# Tuning a minibinder against a bacterial ribosomal subunit interface protein

The starting design is an 87-residue helical minibinder that lays its fourth helix across a bacterial ribosomal subunit interface protein. Every structure and binding verdict here comes from computation rather than experiment.

Target sequence: MMRVIFKNLDESTFARDLAIERLASVTERFPDLQNHRIDTTLSMENSPHQAGPDFFTVKVFINGKRYKSLILQKSAPSLYIALADVVEHLLEKLNRYGDKKRVKNQSKARKEKSIIAKVQDMKM

Starting binder: ESSFFRAARRFIRAVRREFPELAPLVRALERAVRAGGGRPVEDAIDRISDAIFSELGGSPKPFSPELRKARRQMKFETAAVEALRAQ

Co-folded model of the target and the binder:
């Protein structure tokens, strides 16, 4: 379940749609997330009355069976960049979980293959 | 009505109320909003902000609370529209 939260901002239909769309690419690649709570918080700081960079902050909180209290946050001068950065970082983190699982499984499989090879050598 | 157009109306109303002498800049913002937002809208908001700063004698004093809120929301909505178009 995806929820978009606006910190010190009024609700924005465009920003909600944007955030949901960008995070949908992550949930499509990692289907385990479909049963997780995903909260995306959007905030912005402005120069009060003059030219200067605005900063957008995107914070993602994910909690469920597979991933417990996963928090990522990125800030950038554009909302597009802040969202892209948090999605990229989230994909990297989720790939690391998968890589750790694959490495463990590969180590177990190599160990089993070694045992099988030793048994086969004894038959000779 | 979209949240972008609502934010635009709120900001325009606040500027017209507090700085009626900036009507030409407000009309430029209205044209940018009608043309679909993005960078031209950001530029128009910045021109109004700079003009208000000049009216305050170059003081670092903040805009009124209502104007600050309206400006923030307008810039945020503009950024959201711009980001949606970039994909």

On the binder's helix 4, Phe76 nestles among target Phe6, Leu9, Ser12, Ala15, Leu42, Met44 and Phe56, while Ala80, Val81 and Leu84 gather around target Phe14. Binder Lys75 forms a salt bridge with target Asp54, and binder Glu77 hydrogen-bonds to target Ser12. Helix 1 reaches target Asp10, Thr13 and Phe14, while binder Phe53 and Phe63 meet target His49.

## 1. K75N

Problem: Does K75N raise, lower or preserve predicted binding?

Solution: It lowers it. Lys75 on helix 4 lies against target Met44 and pairs with target Asp54. The shorter, neutral asparagine only grazes them, so lost reach and charge probably both matter in this pose.

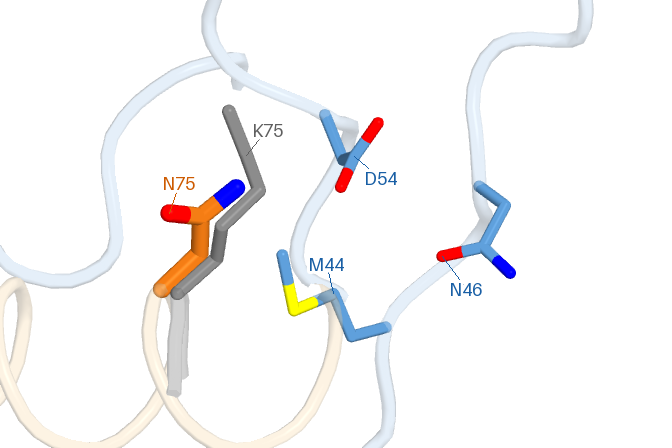
K75N beside target Met44, Asn46 and Asp54, with the old side chain gray, the new one orange and target residues blue. The close-ups each come from a single predicted structure, whose polar contacts are dashed; only those that persist from model to model count as bonds in the text.

## 2. D46L/P60K

Problem: The claim is that D46L/P60K binds better than the running best. Agree or disagree?

Solution: Disagree; it is predicted to be about equal. Neither original residue holds a steady target contact. Leu46 on helix 3 now meets target Ala51, and loop residue Lys60 brushes target His49, without apparent net benefit. Neither replacement is kept.

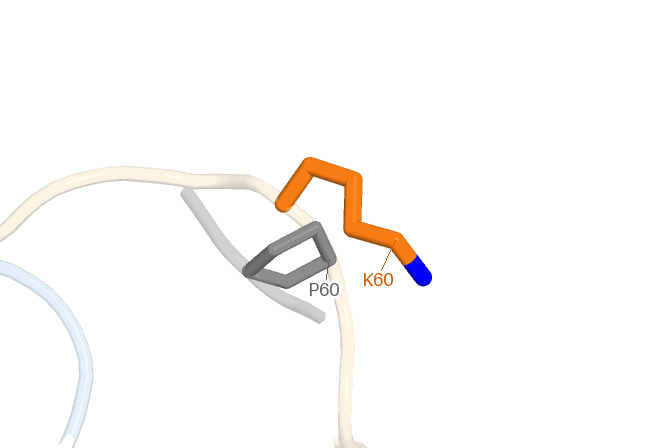
P60K, with the old binder laid onto the new pose and no target residue near enough to draw.

## 3. A80Y

Problem: Is A80Y a gain or a loss for binding?

Solution: A large predicted loss. Ala80 on helix 4 sits against target Phe14 and Ala15, and with tyrosine there the binder cannot be placed reliably. A space suited to a methyl group probably cannot hold an aromatic ring.

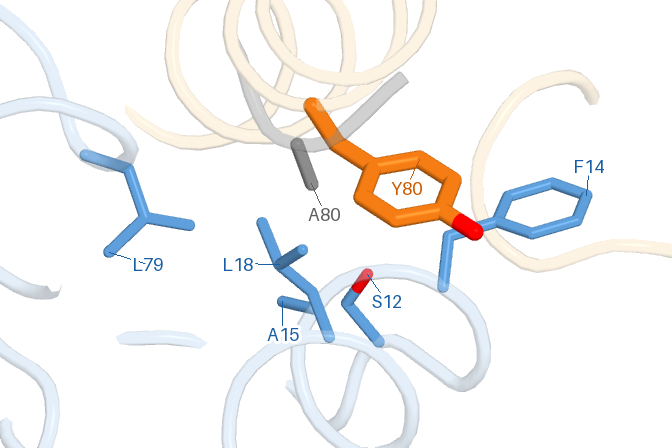
A80Y with target Ser12, Phe14, Ala15, Leu18 and Leu79.

## 4. R10L/A83E

Problem: Does R10L/A83E make a better or a worse binder?

Solution: A worse binder, as modelled. Leu10 on helix 1 gives up the salt bridge to target Asp10, although binder Arg6 takes it over. Glu83 on helix 4 keeps alanine's contacts with target Leu18 and Tyr80, but binder Ala86 loses that tyrosine. A charge beside these hydrophobic groups may be costly, though either replacement could be responsible.

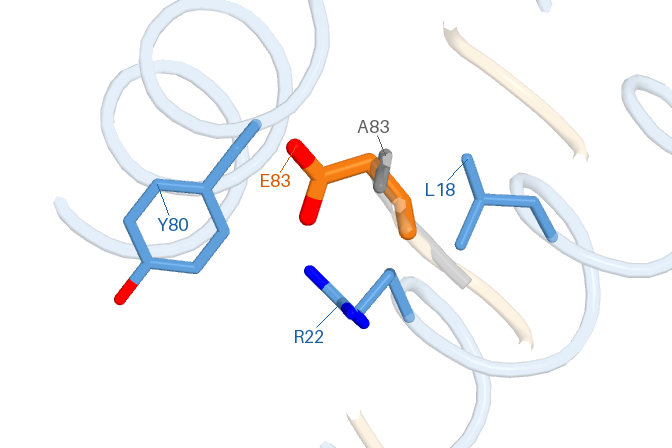
A83E with target Leu18, Arg22 and Tyr80.

## 5. F4E/A83E

Problem: Is binding raised, lowered or preserved by F4E/A83E?

Solution: Predicted binding falls sharply. Glu4 on helix 1 still touches target Phe14, but offers a carboxylate in place of an aromatic ring. Glu83 stays against target Leu18 and Tyr80 and adds a salt bridge to target Arg22. That bridge seemingly cannot repay the cost of putting charges against hydrophobic surface.

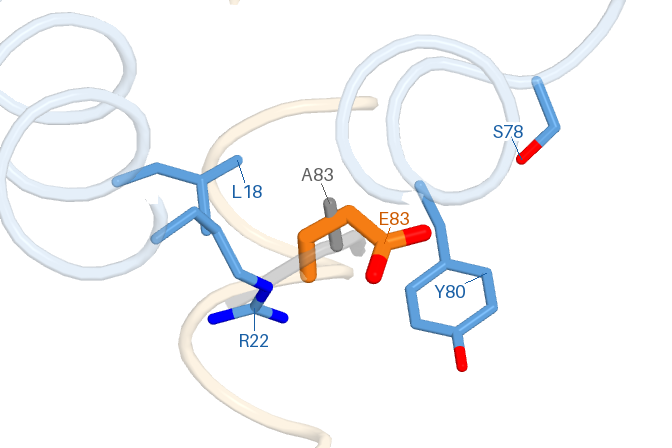
A83E with target Leu18, Arg22, Ser78 and Tyr80.

## 6. E77I

Problem: Would you agree or disagree that E77I improves on the running best?

Solution: Disagree; it is expected to bind far worse. Isoleucine at this helix 4 position still touches target Ser12 but cannot reproduce glutamate's hydrogen bond. Binder Ser3 also loses its bond to the backbone of target Thr13, suggesting that Glu77 helps seat this whole region.

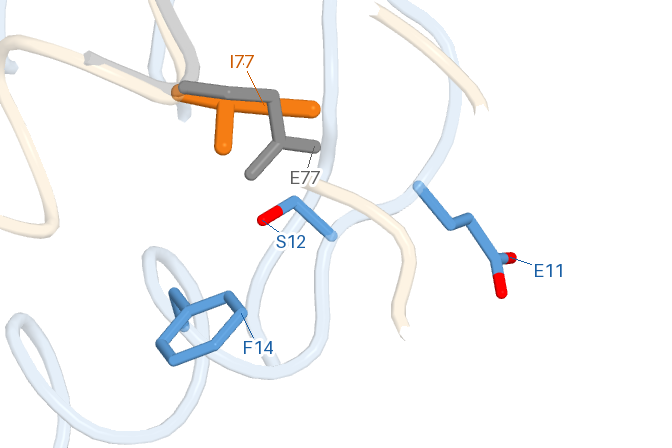
E77I with target Glu11, Ser12 and Phe14.

## 7. F63Q/K75G

Problem: Does F63Q/K75G count as a gain or a loss?

Solution: The prediction is a wash. Loop residue 63 lets go of target His49, and Gly75 abandons target Met44 and Asp54. The binder shifts, bringing its Pro65 against target Pro48 and His49, which may compensate. The starting design remains the running best.

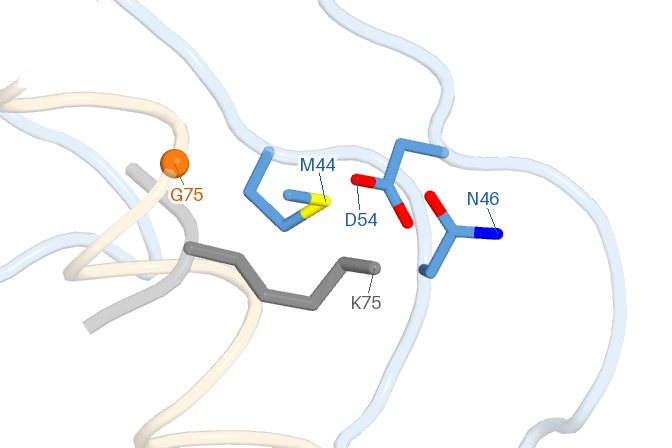
K75G with target Met44, Asn46 and Asp54.

## 8. D50E/Q73E

Problem: Is the binder better or worse with D50E/Q73E?

Solution: Neither; computed binding stays comparable. On helix 3, Glu50 firms up a faint contact with target Ala51. On helix 4, Glu73 keeps glutamine's hydrogen bond to the backbone of target Asp10, but brings like charges together. A new salt bridge from binder Lys69 to that aspartate may offset the repulsion. The variant is set aside.

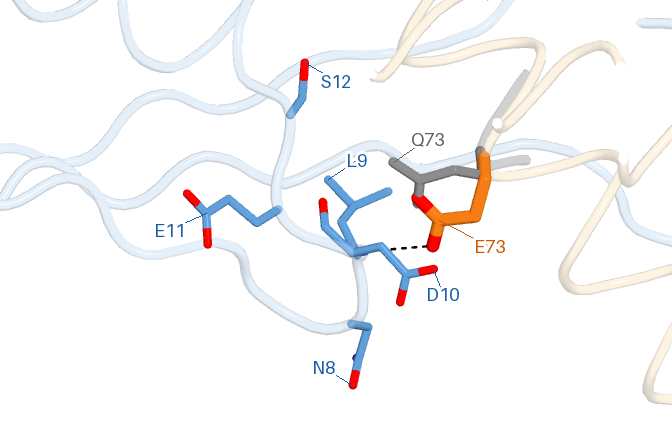
Q73E with target Asn8, Leu9, Asp10, Glu11 and Ser12.

## 9. G57A/A86L

Problem: Does G57A/A86L strengthen, weaken or preserve binding?

Solution: It strengthens predicted binding and becomes the running best. Leu86 on helix 4 keeps alanine's contact with target Tyr80 and offers the ring more hydrophobic surface. Position 57 has no steady target contact before or after, but alanine may stabilize helix 3 better than flexible glycine. Either replacement could supply the gain.

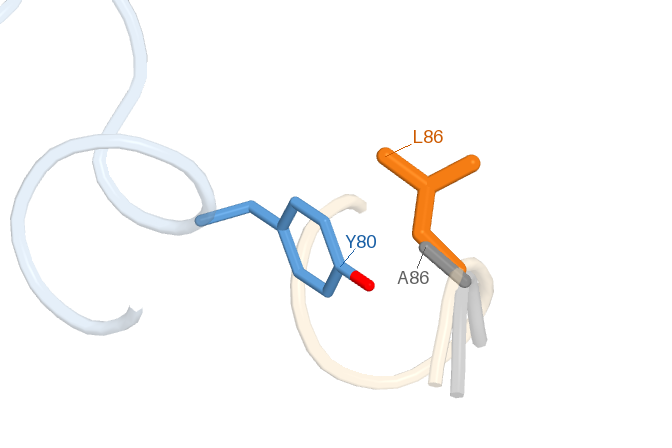
A86L with target Tyr80.

## 10. A79S

Problem: Suppose someone calls A79S a better binder than the running best. Do you agree?

Solution: Disagree; modelled binding is worse. Serine at this helix 4 position retains alanine's contact with target Phe56 and adds a hydrogen bond to the backbone of target Leu79. Stripping water from a hydroxyl in this hydrophobic spot may cost more than the bond returns.

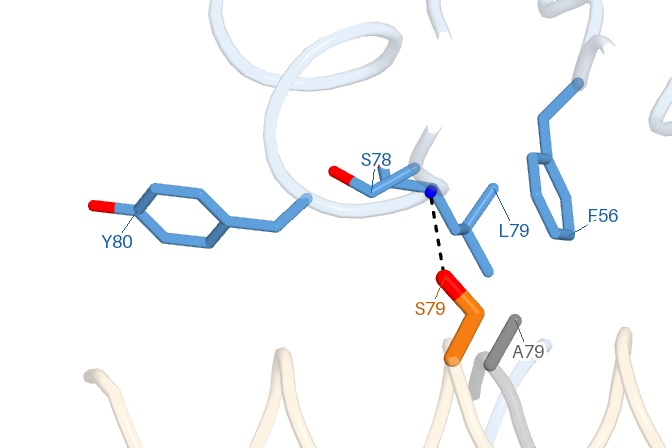
A79S with target Phe56, Ser78, Leu79 and Tyr80.

## 11. A44E/E55R

Problem: Would you call A44E/E55R a gain or a loss?

Solution: A predicted gain, and both replacements carry forward. Neither helix 3 position touches the target steadily, before or after. Binder Glu42 arrives at target Phe14 as binder Ser2 leaves it, but the contacts do not clearly explain the improvement.

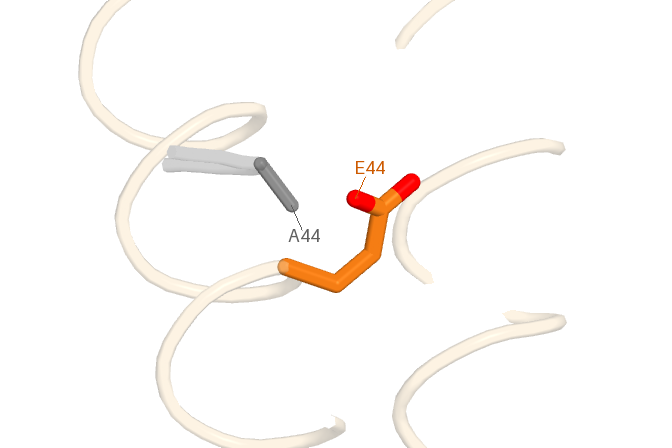
A44E, with the old binder laid onto the new pose and no target residue near enough to draw.

## 12. F63Y/E77R

Problem: Does F63Y/E77R turn this into a better or a worse binder?

Solution: A far worse one, by prediction. In the running best, Phe63 rests against target Gln50 and Glu77 bonds to target Ser12; the variant finds no dependable placement. Reversing the charge at binder position 77 is a plausible cause, given the sensitivity seen with E77I, but the tyrosine may contribute.

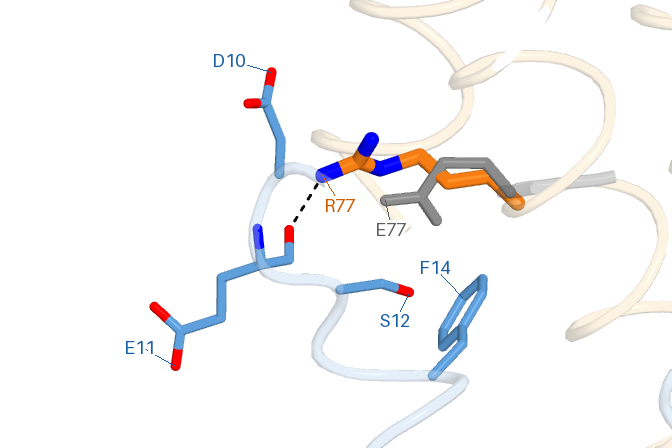
E77R with target Asp10, Glu11, Ser12 and Phe14.

## 13. E77K/L84F

Problem: Will E77K/L84F raise binding, lower it or leave it alone?

Solution: It lowers computed binding greatly. Lys77 trades the hydrogen bond to target Ser12 for one to the backbone of target Glu11. The bulkier Phe84 on helix 4 keeps leucine's contacts with target Phe14 and Leu18, while binder Ser3 and Phe4 lose their holds. Either replacement might be unsettling helix 1.

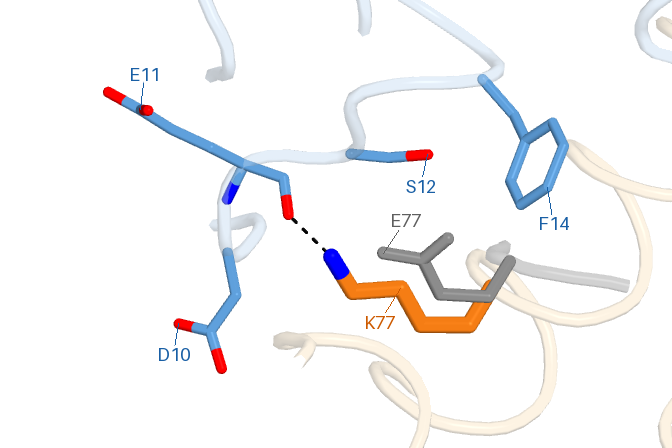
E77K with target Asp10, Glu11, Ser12 and Phe14.

## 14. F63N

Problem: The claim is that F63N outperforms the running best. Agree or disagree?

Solution: Disagree; it is predicted to bind worse. The Phe63 ring leans on target Gln50, which the smaller asparagine hardly reaches. Binder Glu42 also leaves target Phe14, and binder Arg72 no longer rests against target Met44, so the ring may help brace this pose.

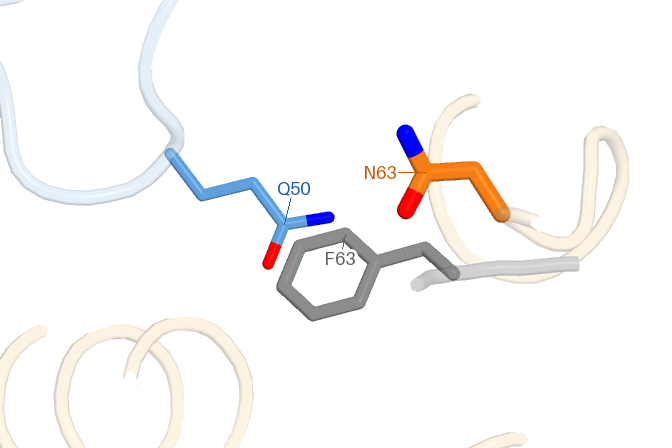
F63N with target Gln50.

## 15. A57G/Q73E

Problem: Does binding gain or lose from A57G/Q73E?

Solution: It loses, as modelled. Restoring Gly57 removes a light touch on target Gln50 and Ala51. Glu73 again keeps the backbone bond while placing its charge near target Asp10, this time without a new bridge from binder Lys69. Repulsion, a looser helix 3 or both could be responsible.

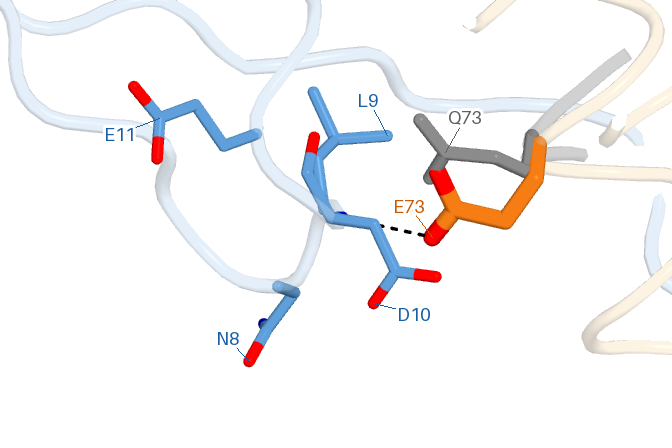
Q73E with target Asn8, Leu9, Asp10 and Glu11.

## 16. E42N/E77H

Problem: Is E42N/E77H a better or a worse binder?

Solution: It is expected to be far worse. Asn42 on helix 3 drops the contact with target Phe14. His77 still hydrogen-bonds to target Ser12, yet binder Ser3 and Phe4 again lose their contacts. Glutamate's shape or charge may matter beyond that bond, although this variant cannot separate the two replacements.

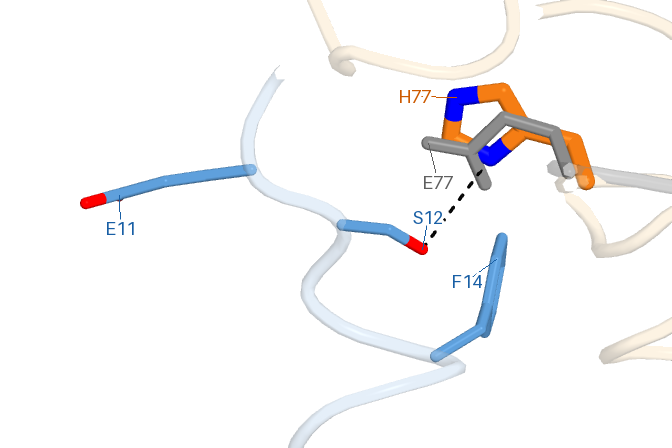
E77H with target Glu11, Ser12 and Phe14.

## 17. D46L

Problem: Does D46L alone raise, lower or preserve binding?

Solution: It raises predicted binding and becomes the running best. Neither side chain contacts the target steadily here, so the effect seems indirect. New hydrogen bonds join binder Arg72 to target Asn46, and the backbone of binder Ala83 to target Arg22. D46L/P60K made little difference to the starting design, so context appears to matter.

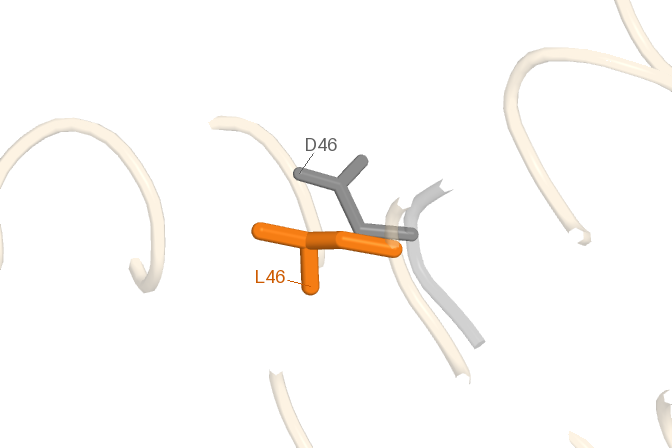
D46L, with no target residue near enough to draw.

## 18. E42K/R72K

Problem: Do you agree or disagree that E42K/R72K beats the running best?

Solution: Disagree; computed binding is about equal. Lys72 on helix 4 preserves arginine's hydrogen bonds to the backbone of target Asn8 and Met44, but loses target Asn46. Lys42 leaves target Phe14 while binder Val41 moves in, perhaps compensating. The variant is not kept.

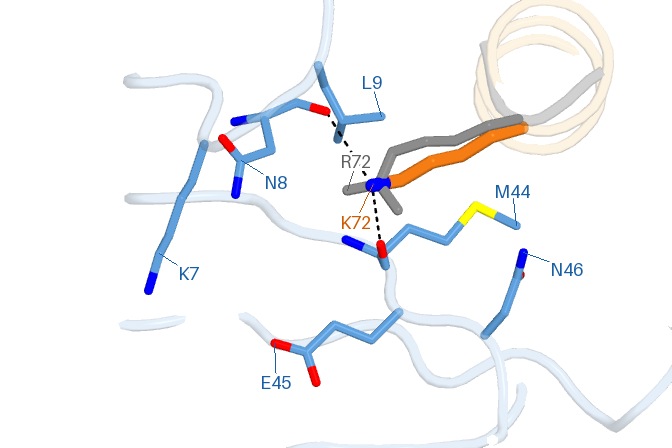
R72K with target Lys7, Asn8, Leu9, Met44, Glu45 and Asn46.

## The overall best design

Variant 17, carrying A44E/D46L/E55R/G57A/A86L, is predicted to bind far better than the start, with a confidently modelled interface.

Final binder: ESSFFRAARRFIRAVRREFPELAPLVRALERAVRAGGGRPVEDEILRISDAIFSRLAGSPKPFSPELRKARRQMKFETAAVEALRLQ

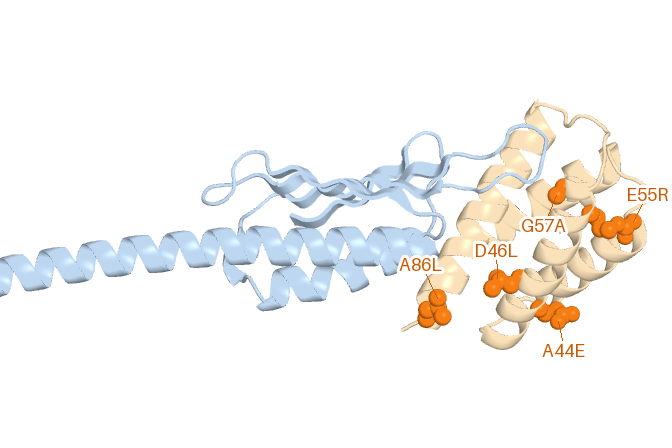
The final complex, with the target pale blue, the binder pale orange and side chains that differ from the start as orange spheres.

## What this target wants

The predictions favor a binder helix with a hydrophobic center and polar edges. Binder Phe76, never varied here, occupies the main hydrophobic patch. Small, nonpolar alanines suit binder positions 79 and 80, while binder Leu84 covers target Phe14 and Leu18 and binder Leu86 meets target Tyr80.

At the edges, they favor keeping binder Glu77 opposite target Ser12, since every variant replacing it fares far worse. Binder Lys75 opposite target Asp54 and the aromatic binder Phe63 are worth retaining, although a shifted pose tolerates losing both. A long, positive side chain appears to suit binder position 72.

They argue against bulk at binder position 80 and a hydroxyl at 79. Paired replacements also suggest avoiding acids at binder positions 4 and 83, or an uncompensated one at 73. Finally, they reward looking beyond direct contacts: most retained replacements lie on helix 3, at positions with no steady hold on the target.